How can a binder grip a surface where charged, polar and oily groups lie side by side? Covering nonpolar side chains is usually favorable, but every polar group that loses its water needs a new partner. This is the difficulty posed by a site of helices and loops on the antitoxin component of a Leptospira toxin-antitoxin system.

Target sequence: MSEEIYERFEFIQESIVIIQTRFEKIKFPDDLINSNDGITILDSIAMRIQAIGDNIKSVVKLDDKFLNKYPDTDWEKIMKMRDVISHHYEGLDHEIIFNICKNKIPELKQSVEFILKLRNGV

The binder is a nanobody that starts as: EVQLQASGGGLVQAGGSLRLSCAASRSDVIIYNMGWYRQAPGKQRELVASIGFKGGTSYPDSVKGRFAISRDNAENTVYLQMNSLKPEDTAVYYCNTITPDAEEFWGQGTQVTVSS

Folding the sequences together gives this model.
Amino acid sequence: MSEEIYERFEFIQESIVIIQTRFEKIKFPDDLINSNDGITILDSIAMRIQAIGDNIKSVVKLDDKFLNKYPDTDWEKIMKMRDVISHHYEGLDHEIIFNICKNKIPELKQSVEFILKLRNGV
Amino acid sequence: EVQLQASGGGLVQAGGSLRLSCAASRSDVIIYNMGWYRQAPGKQRELVASIGFKGGTSYPDSVKGRFAISRDNAENTVYLQMNSLKPEDTAVYYCNTITPDAEEFWGQGTQVTVSS
Repeated sequence: MSEEIYERFEFIQESIVIIQTRFEKIKFPDDLINSNDGITILDSIAMRIQAIGDNIKSVVKLDDKFLNKYPDTDWEKIMKMRDVISHHYEGLDHEIIFNICKNKIPELKQSVEFILKLRNGV
Repeated sequence: EVQLQASGGGLVQAGGSLRLSCAASRSDVIIYNMGWYRQAPGKQRELVASIGFKGGTSYPDSVKGRFAISRDNAENTVYLQMNSLKPEDTAVYYCNTITPDAEEFWGQGTQVTVSS
């Protein structure tokens, strides 16, 4: 198994930790746009979501069959999360970002932790 | 500790079907992720089907639509239904499981031979 693939998952795990830490302060979608602190959090989270998607694309480029071992995760949907963010900067949709943080990031966290356990179990 | 028994292989003509079974020796095994792999002579082992704890399945394009993985938790068994078989599917087929503790176990192989 490529060591580089596991390094990509380590970067994803770091991004997840940062997202969840920043999201702890956010209770409603409009919290991301109603203050300077909220906007800073939105920008930080958006950059980390983009980094997650980029790293998953890199895993696919390194081994296009690796993710097939983990079928409970919709990896194409996760890569598409970056597309929500990578368009013009005026197009950040704080409600979509809120939903990603609340509903998708916890699921991804579980998958990434499992994958990284396999590296240590081998 | 965990032993997997793969069976159901054999000789079949192109266009035919086979159903492989993979049974675990312990009733408490799991079952977190299970997969079927194949290895033809001179080639690397490749994943041909996987099924996750939540029931998700995945297949490479070379077998998608022809192979179907399923599991029977009561029998602690995973099945691979292989339809529309081609000579290129000839290989030794192996099952494996990955436990929640990230331990990987492999079964003995079963030979599948598809004649033209």

All structures and outcomes here are computed predictions, so experiments might tell a different story. Residues are numbered sequentially along each chain, without an antibody numbering scheme. Every substitution is in the nanobody, whose binding loops are CDR1, CDR2 and CDR3. Each variant is made from, and compared with, the running best, initially the starting design.

Problem. What is the effect of isoleucine in place of Gly55, in CDR2?

Solution. It is predicted to be harmful. The glycine's backbone hydrogen-bonds to the target's Asp72, whereas the variant has no reliable binding position. A branched side chain may restrict a loop shape that glycine adopts easily.

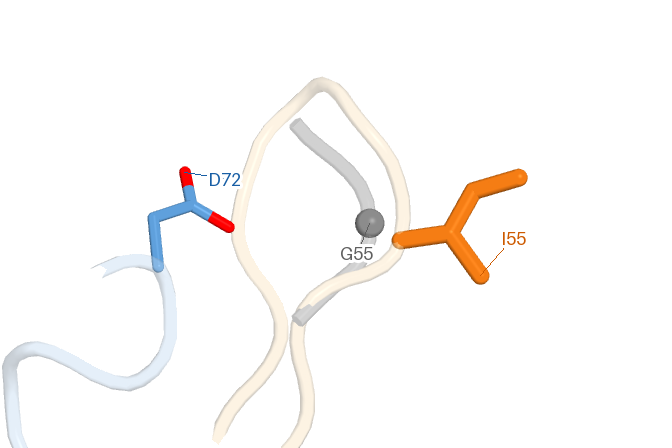
Isoleucine in place of Gly55 near the target's Asp72, overlaid on the earlier pose, with the old residue gray, the new one orange and target residues blue. These views use one predicted model apiece and draw its polar contacts as dashes; the description keeps to bonds found in a majority of the models.

Problem. How does a variant fare with serine in place of Lys54, in CDR2, and isoleucine in place of Pro100, in CDR3?

Solution. The pair is predicted to be harmful. Lys54 lies against the target's Asp72 and bonds to it through the backbone, while Pro100 only grazes the target's Phe114 and Lys117. The variant cannot be placed with confidence. Losing a positive charge beside aspartate is a plausible cause, but this variant cannot separate the two substitutions.

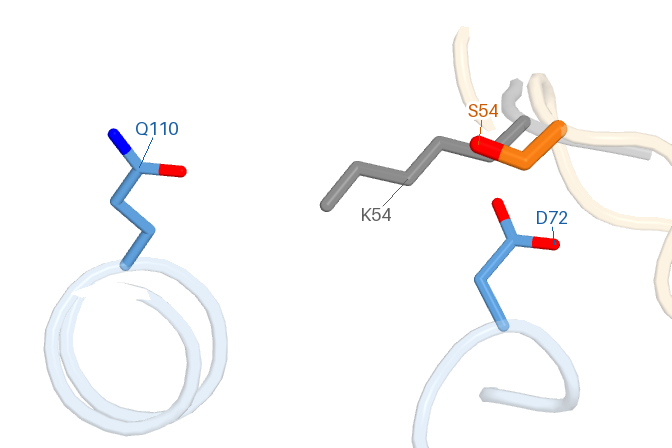
Serine in place of Lys54, with the target's Asp72 and Gln110.

Problem. What happens with phenylalanine in place of Gly55?

Solution. This substitution is also predicted to be harmful. No dependable complex emerges, so the fate of the backbone bond to the target's Asp72 is unknown. That both aromatic and aliphatic side chains do poorly suggests a need for glycine's smallness or flexibility.

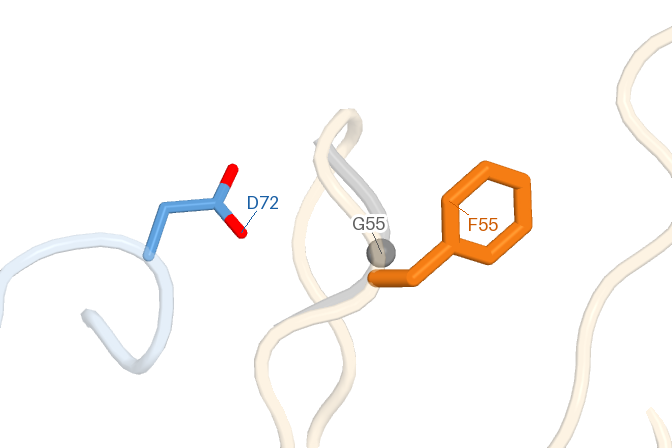
Phenylalanine in place of Gly55, with the target's Asp72.

Problem. What follows from phenylalanine in place of Gly52, also in CDR2?

Solution. The prediction is that it is harmful. Gly52 sits just within reach of the target's Pro71 and Asp72, and the variant's placement is uncertain. There may be too little room here for a ring.

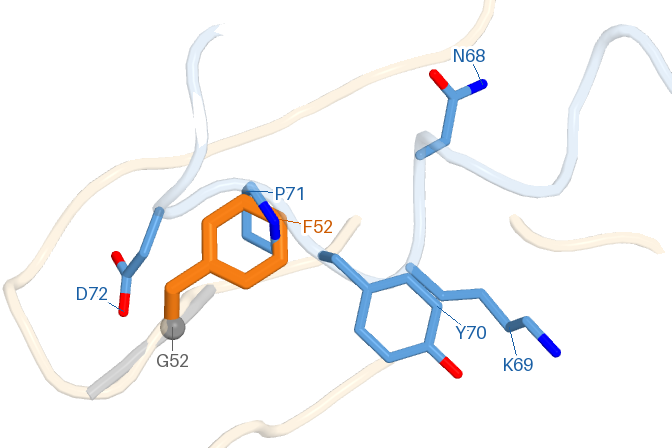
Phenylalanine in place of Gly52, overlaid on the earlier pose, with the target's Asn68 through Asp72.

Problem. How does the design respond to aspartate in place of Lys54?

Solution. Reversing the charge is predicted to be harmful. Lysine rests against the target's Asp72, so aspartate would bring two negative groups together. Repulsion is a reasonable inference, although the variant yields no trustworthy structure in which to check it.

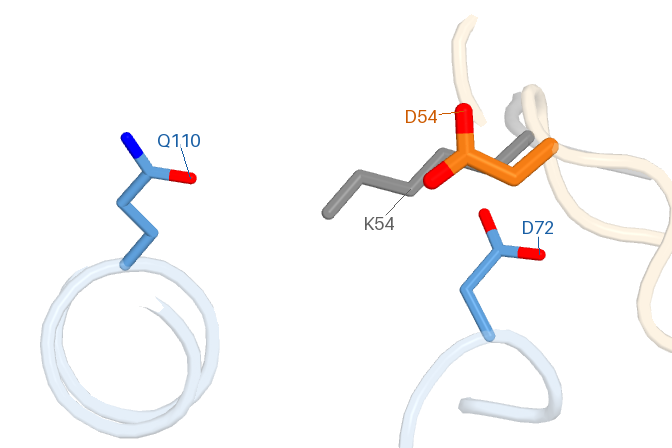
Aspartate in place of Lys54, with the target's Asp72 and Gln110.

Problem. In CDR1, what does isoleucine in place of Tyr32 do?

Solution. It is predicted to be harmless, with no clear gain, so the starting design remains the running best. Isoleucine meets the target's Phe114 as tyrosine does, suggesting that this contact needs no aromatic ring. A salt bridge also appears between the binder's Glu104 and the target's Lys69, without evident benefit.

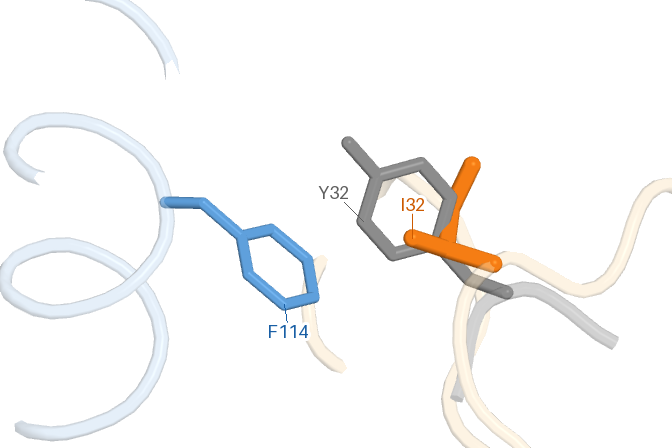
Isoleucine in place of Tyr32, with the target's Phe114.

Problem. What is the result of glutamine in place of Gly56, in CDR2?

Solution. A harmful effect is predicted. Gly56 makes another backbone hydrogen bond to the target's Asp72, and with glutamine the binder finds no convincing position. This stretch of the loop seems to resist added side chains, whether polar or oily.

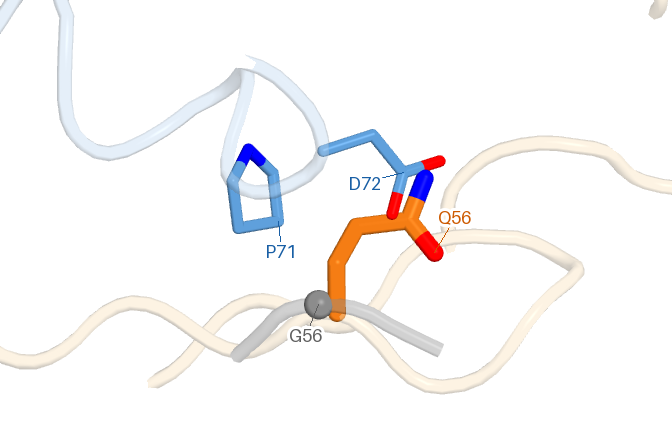
Glutamine in place of Gly56, overlaid on the earlier pose, with the target's Pro71 and Asp72.

Problem. What comes of combining leucine in place of Phe53, in CDR2, with arginine in place of Glu103, in CDR3?

Solution. Together they are predicted to be helpful, and both enter the running best. Leu53 keeps the backbone bond to the target's Asp72, while position 103 has no lasting target contact before or after. Elsewhere, the binder's Ala102 gains contact with the target's Phe114, its Glu104 forms a salt bridge with the target's Lys69, and its Gly55 loses the bond to Asp72. Neither substitution can take the credit from this variant alone.

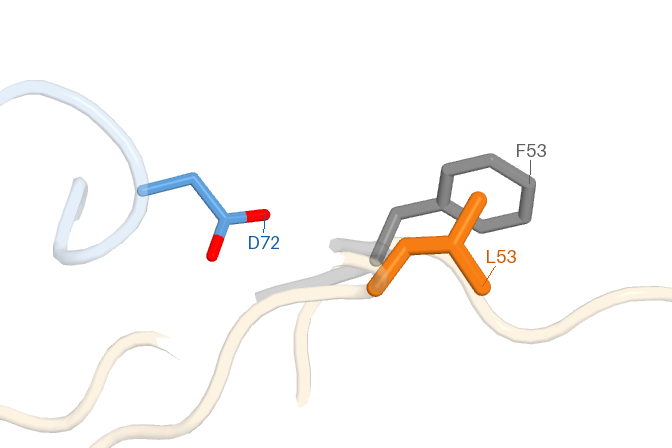
Leucine in place of Phe53, with the target's Asp72.

Problem. How does valine in place of Tyr32 compare with the running best?

Solution. Valine is predicted to be helpful and is carried forward. Both side chains lie against the target's Phe114, so the contacts do not explain the gain. A compact nonpolar group may fit more easily, though the similar isoleucine makes little difference in the starting design.

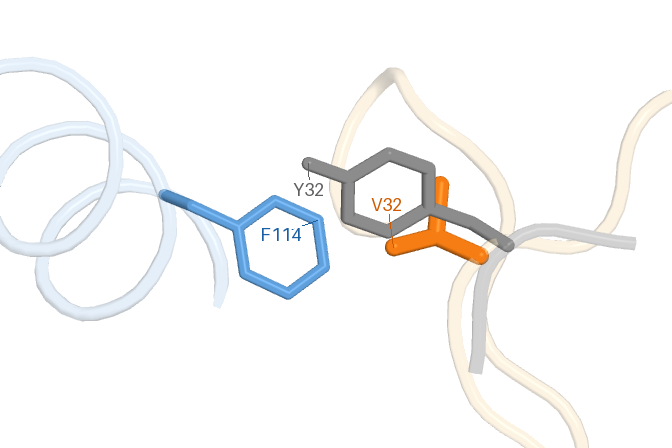
Valine in place of Tyr32, with the target's Phe114.

Problem. What happens with leucine in place of Lys54, in CDR2, plus glutamate in place of Ala102, in CDR3?

Solution. The combination is predicted to be very harmful. In the running best, Lys54 lies on the target's Asp72 and Ala102 nestles against the target's Phe114, Lys117 and Leu118. The variant has no reliable pose. Removing a complementary charge or pushing a carboxylate into a largely nonpolar patch could each be responsible.

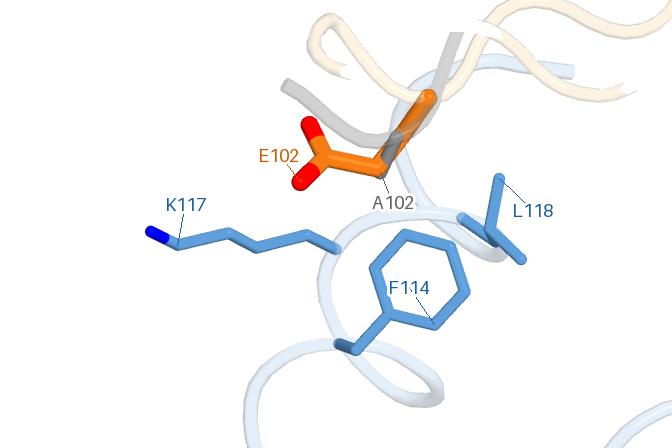
Glutamate in place of Ala102, with the target's Phe114, Lys117 and Leu118.

Problem. What is the consequence of tryptophan in place of Ser50, at the start of CDR2?

Solution. It is predicted to be severely harmful. Serine hydrogen-bonds to the backbone of the target's Asn68 and sits against its Pro71, whereas the variant cannot be positioned with any certainty. The large ring probably crowds a close fit, besides removing the bonding hydroxyl.

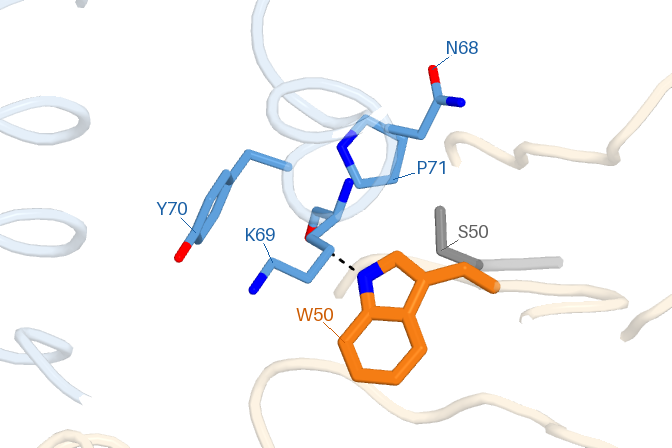
Tryptophan in place of Ser50, with the target's Asn68, Lys69, Tyr70 and Pro71.

Problem. What does isoleucine in place of Pro100 do by itself?

Solution. Alone it is predicted to be harmless, but it offers no advantage and is not kept. Either residue merely brushes the target's Phe114. This points to serine at position 54 as the likelier fault in the earlier pair, although the surrounding design has since changed.

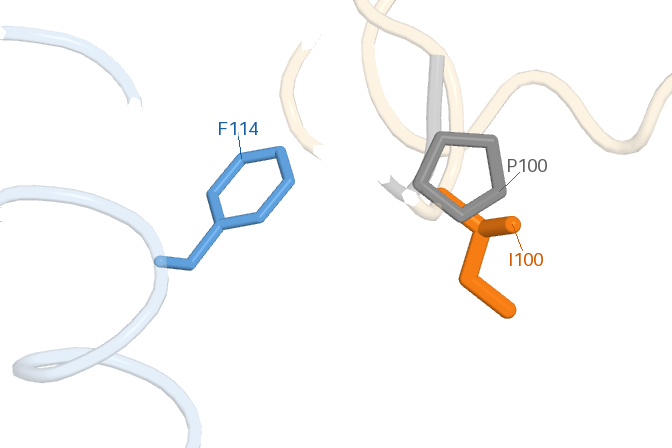
Isoleucine in place of Pro100, with the target's Phe114.

Problem. What is the effect of glutamate in place of Arg103, restoring the starting residue?

Solution. Going back is predicted to be very harmful. Neither residue holds a steady contact with the target, so direct contacts cannot explain it. Longer-range electrostatics or an influence on the shape of CDR3 might, since the binder's Asp101 and Glu104 already make this loop acidic. Isolating position 103 in this way suggests that arginine contributes to the earlier paired gain.

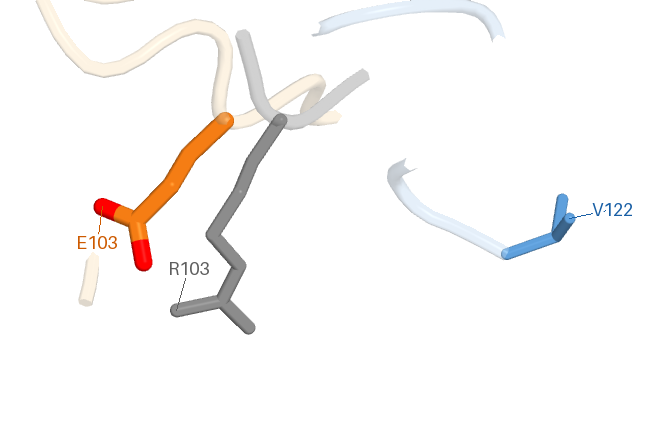
Glutamate in place of Arg103, with the target's Val122.

Problem. How does a variant fare with phenylalanine in place of Ile51, in CDR2, and lysine in place of Arg103?

Solution. These substitutions are predicted to be harmful together. Position 51 still only skims the target's Pro71, and position 103 still has no stable partner. The binder's Glu46 gains a salt bridge to the target's Lys65 and its Ser58 gains contact with Pro71, but its Ala102 loses the target's Phe114. Added contacts thus need not mean a better design, and either substitution could be at fault.

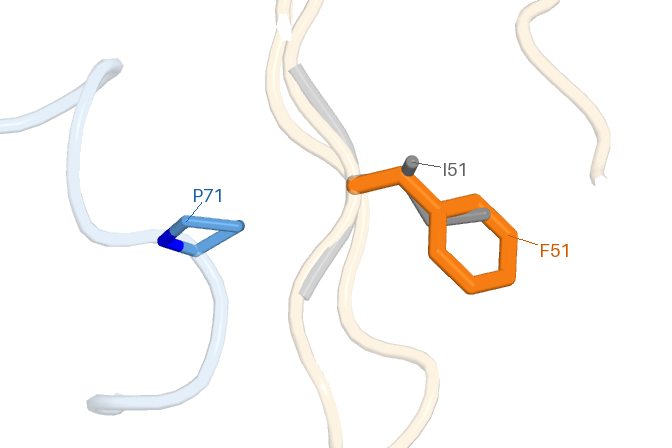
Phenylalanine in place of Ile51, with the target's Pro71.

Problem. What follows from leucine in place of Ser50?

Solution. Leucine is predicted to be highly harmful. It touches the target's Lys69 but gives up serine's bond to the Asn68 backbone and its contact with Pro71. The binder's Leu47 also loses the target's Asn68 and Lys69, and the hydrogen bond from the binder's Ser58 moves to the backbone of Asn68. As with tryptophan, bulk seems a poor exchange for a small, well-placed hydroxyl.

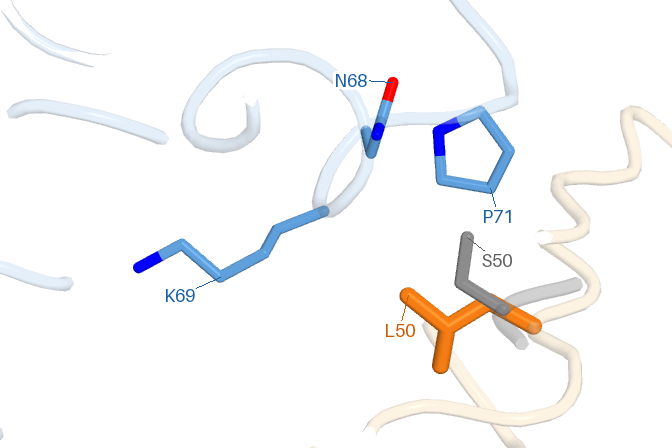
Leucine in place of Ser50, with the target's Asn68, Lys69 and Pro71.

Problem. In CDR1, what is the outcome of isoleucine in place of Asn33?

Solution. It is predicted to be helpful and joins the running best. Asparagine hydrogen-bonds to the backbone of the target's Lys69, while isoleucine instead fits against the target's Tyr70, Pro71 and Phe114. Covering these rings with a hydrocarbon side chain plausibly outweighs the lost bond. The binder's Glu46 also gains a salt bridge to the target's Lys65, and its Ser58 settles against Pro71.

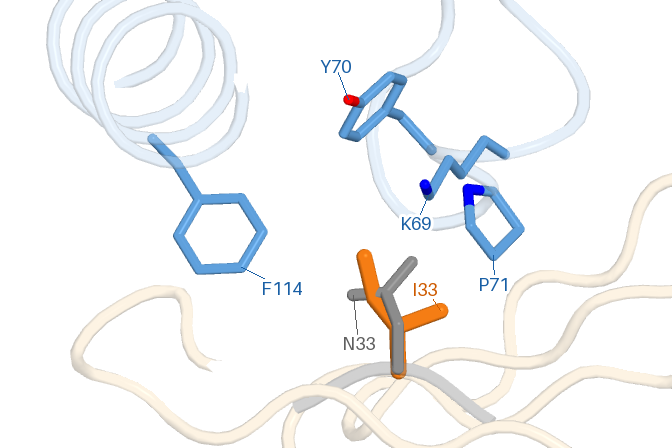
Isoleucine in place of Asn33, with the target's Lys69, Tyr70, Pro71 and Phe114.

Problem. How does the design respond to aspartate in place of Ser58, in CDR2?

Solution. A strongly harmful effect is predicted. Serine hydrogen-bonds to the target's Asn68 and lies against both it and Pro71. Aspartate keeps no consistent contact, and the binder shifts on the target. A carboxylate cannot donate a hydrogen bond and is costly to strip of water, either of which could account for this.

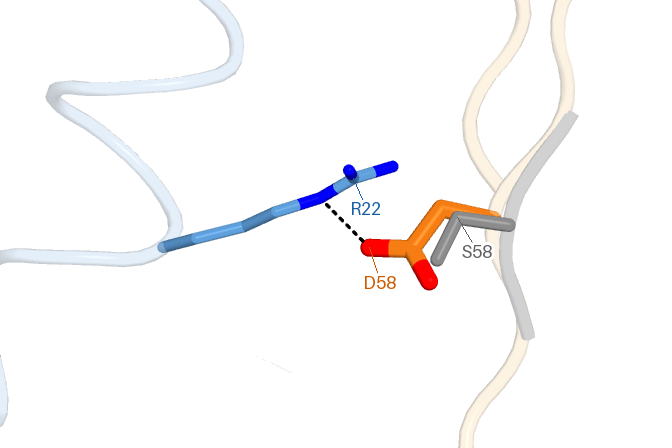
Aspartate in place of Ser58, with the earlier binder overlaid on the new pose and the target's Arg22 drawn.

Problem. What happens with leucine in place of Ala102, in CDR3?

Solution. The larger residue is predicted to be very harmful. It retains alanine's contacts with the target's Phe114 and Lys117 but loses Leu118, and the binder's Ile33 parts from the target's Tyr70. The extra bulk may prop the two surfaces apart even though its chemistry suits the patch.

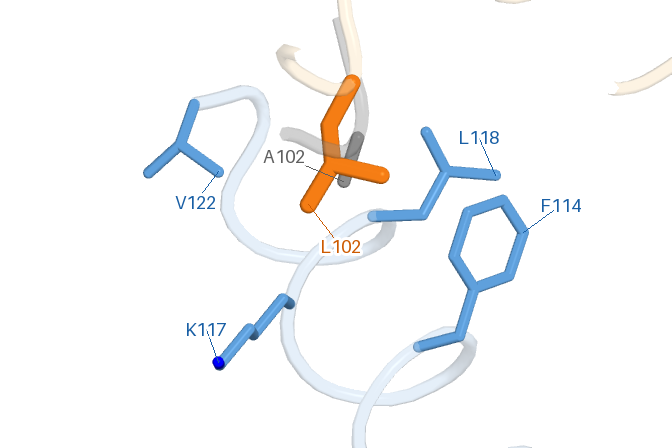
Leucine in place of Ala102, with the target's Phe114, Lys117, Leu118 and Val122.

Problem. What is the effect of glycine in place of Ala102?

Solution. Glycine is predicted to be harmful, though less so than leucine. It makes only glancing contact with the target's Phe114, Lys117 and Leu118, and renewed contact between the binder's Val32 and Phe114 does not compensate. Alanine's methyl group appears to match the available space.

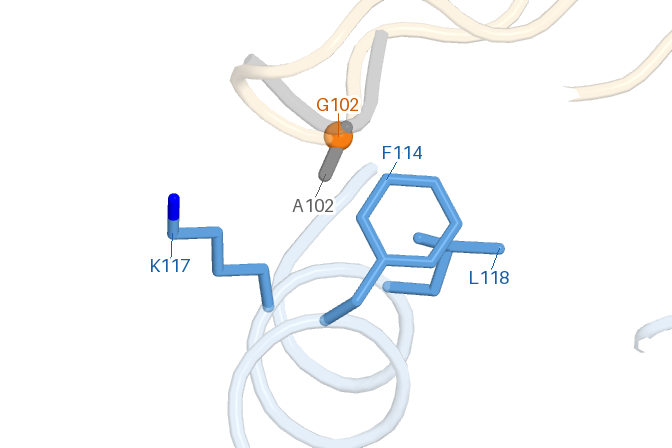
Glycine in place of Ala102, with the target's Phe114, Lys117 and Leu118.

The best design overall carries valine in place of Tyr32, isoleucine in place of Asn33, leucine in place of Phe53 and arginine in place of Glu103. It is predicted to be far better than the start, and its interface is modelled with confidence.

Its sequence is: EVQLQASGGGLVQAGGSLRLSCAASRSDVIIVIMGWYRQAPGKQRELVASIGLKGGTSYPDSVKGRFAISRDNAENTVYLQMNSLKPEDTAVYYCNTITPDAREFWGQGTQVTVSS

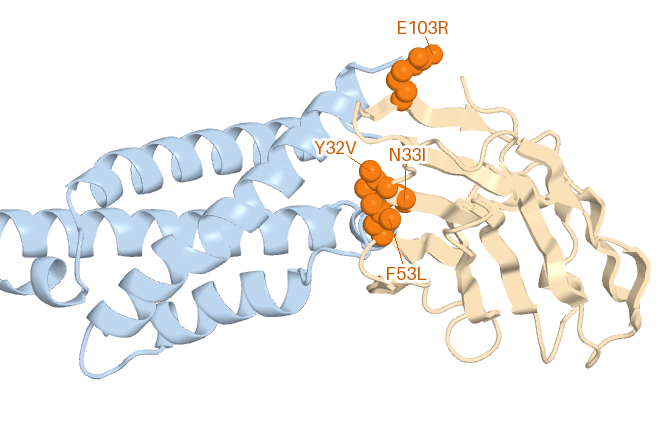
The whole final complex, with the target pale blue, the binder pale orange and the side chains that differ from the start as orange spheres.

Against this target, the predictions favor nonpolar side chains of carefully matched size around its Phe114. The binder's Ile33 covers the target's Tyr70, Pro71 and Phe114, while its Ile98 and Ala102 meet the target's Phe114 and Leu118. Alanine is preferred at 102 over both leucine and glycine. Valine is favored over tyrosine at 32, though it is not a steady contact in the final complex.

Along the target's stretch from Asn68 to Asp72, the predictions favor small hydroxyl groups and backbone hydrogen bonds. The binder's Ser50 and Ser58 engage Asn68, and the backbones of its Leu53, Lys54 and Gly56 hold Asp72, with lysine supplying the opposite charge. The binder's framework residues Leu47 and Pro60 add packing, and its Glu46 and Glu104 pair with the target's Lys65 and Lys69, although none of these four is varied. Arginine is favored at binder position 103 despite lacking a steady contact.

The predictions argue against bulky replacements for the binder's Ser50 or its glycines at 52, 55 and 56, and against negative charge at its positions 54, 58 and 103. Trading a hydrogen bond for nonpolar contact is favored at 33, where the new side chain meets a cluster of target rings, and disfavored at 50, where it disturbs the neighboring contacts.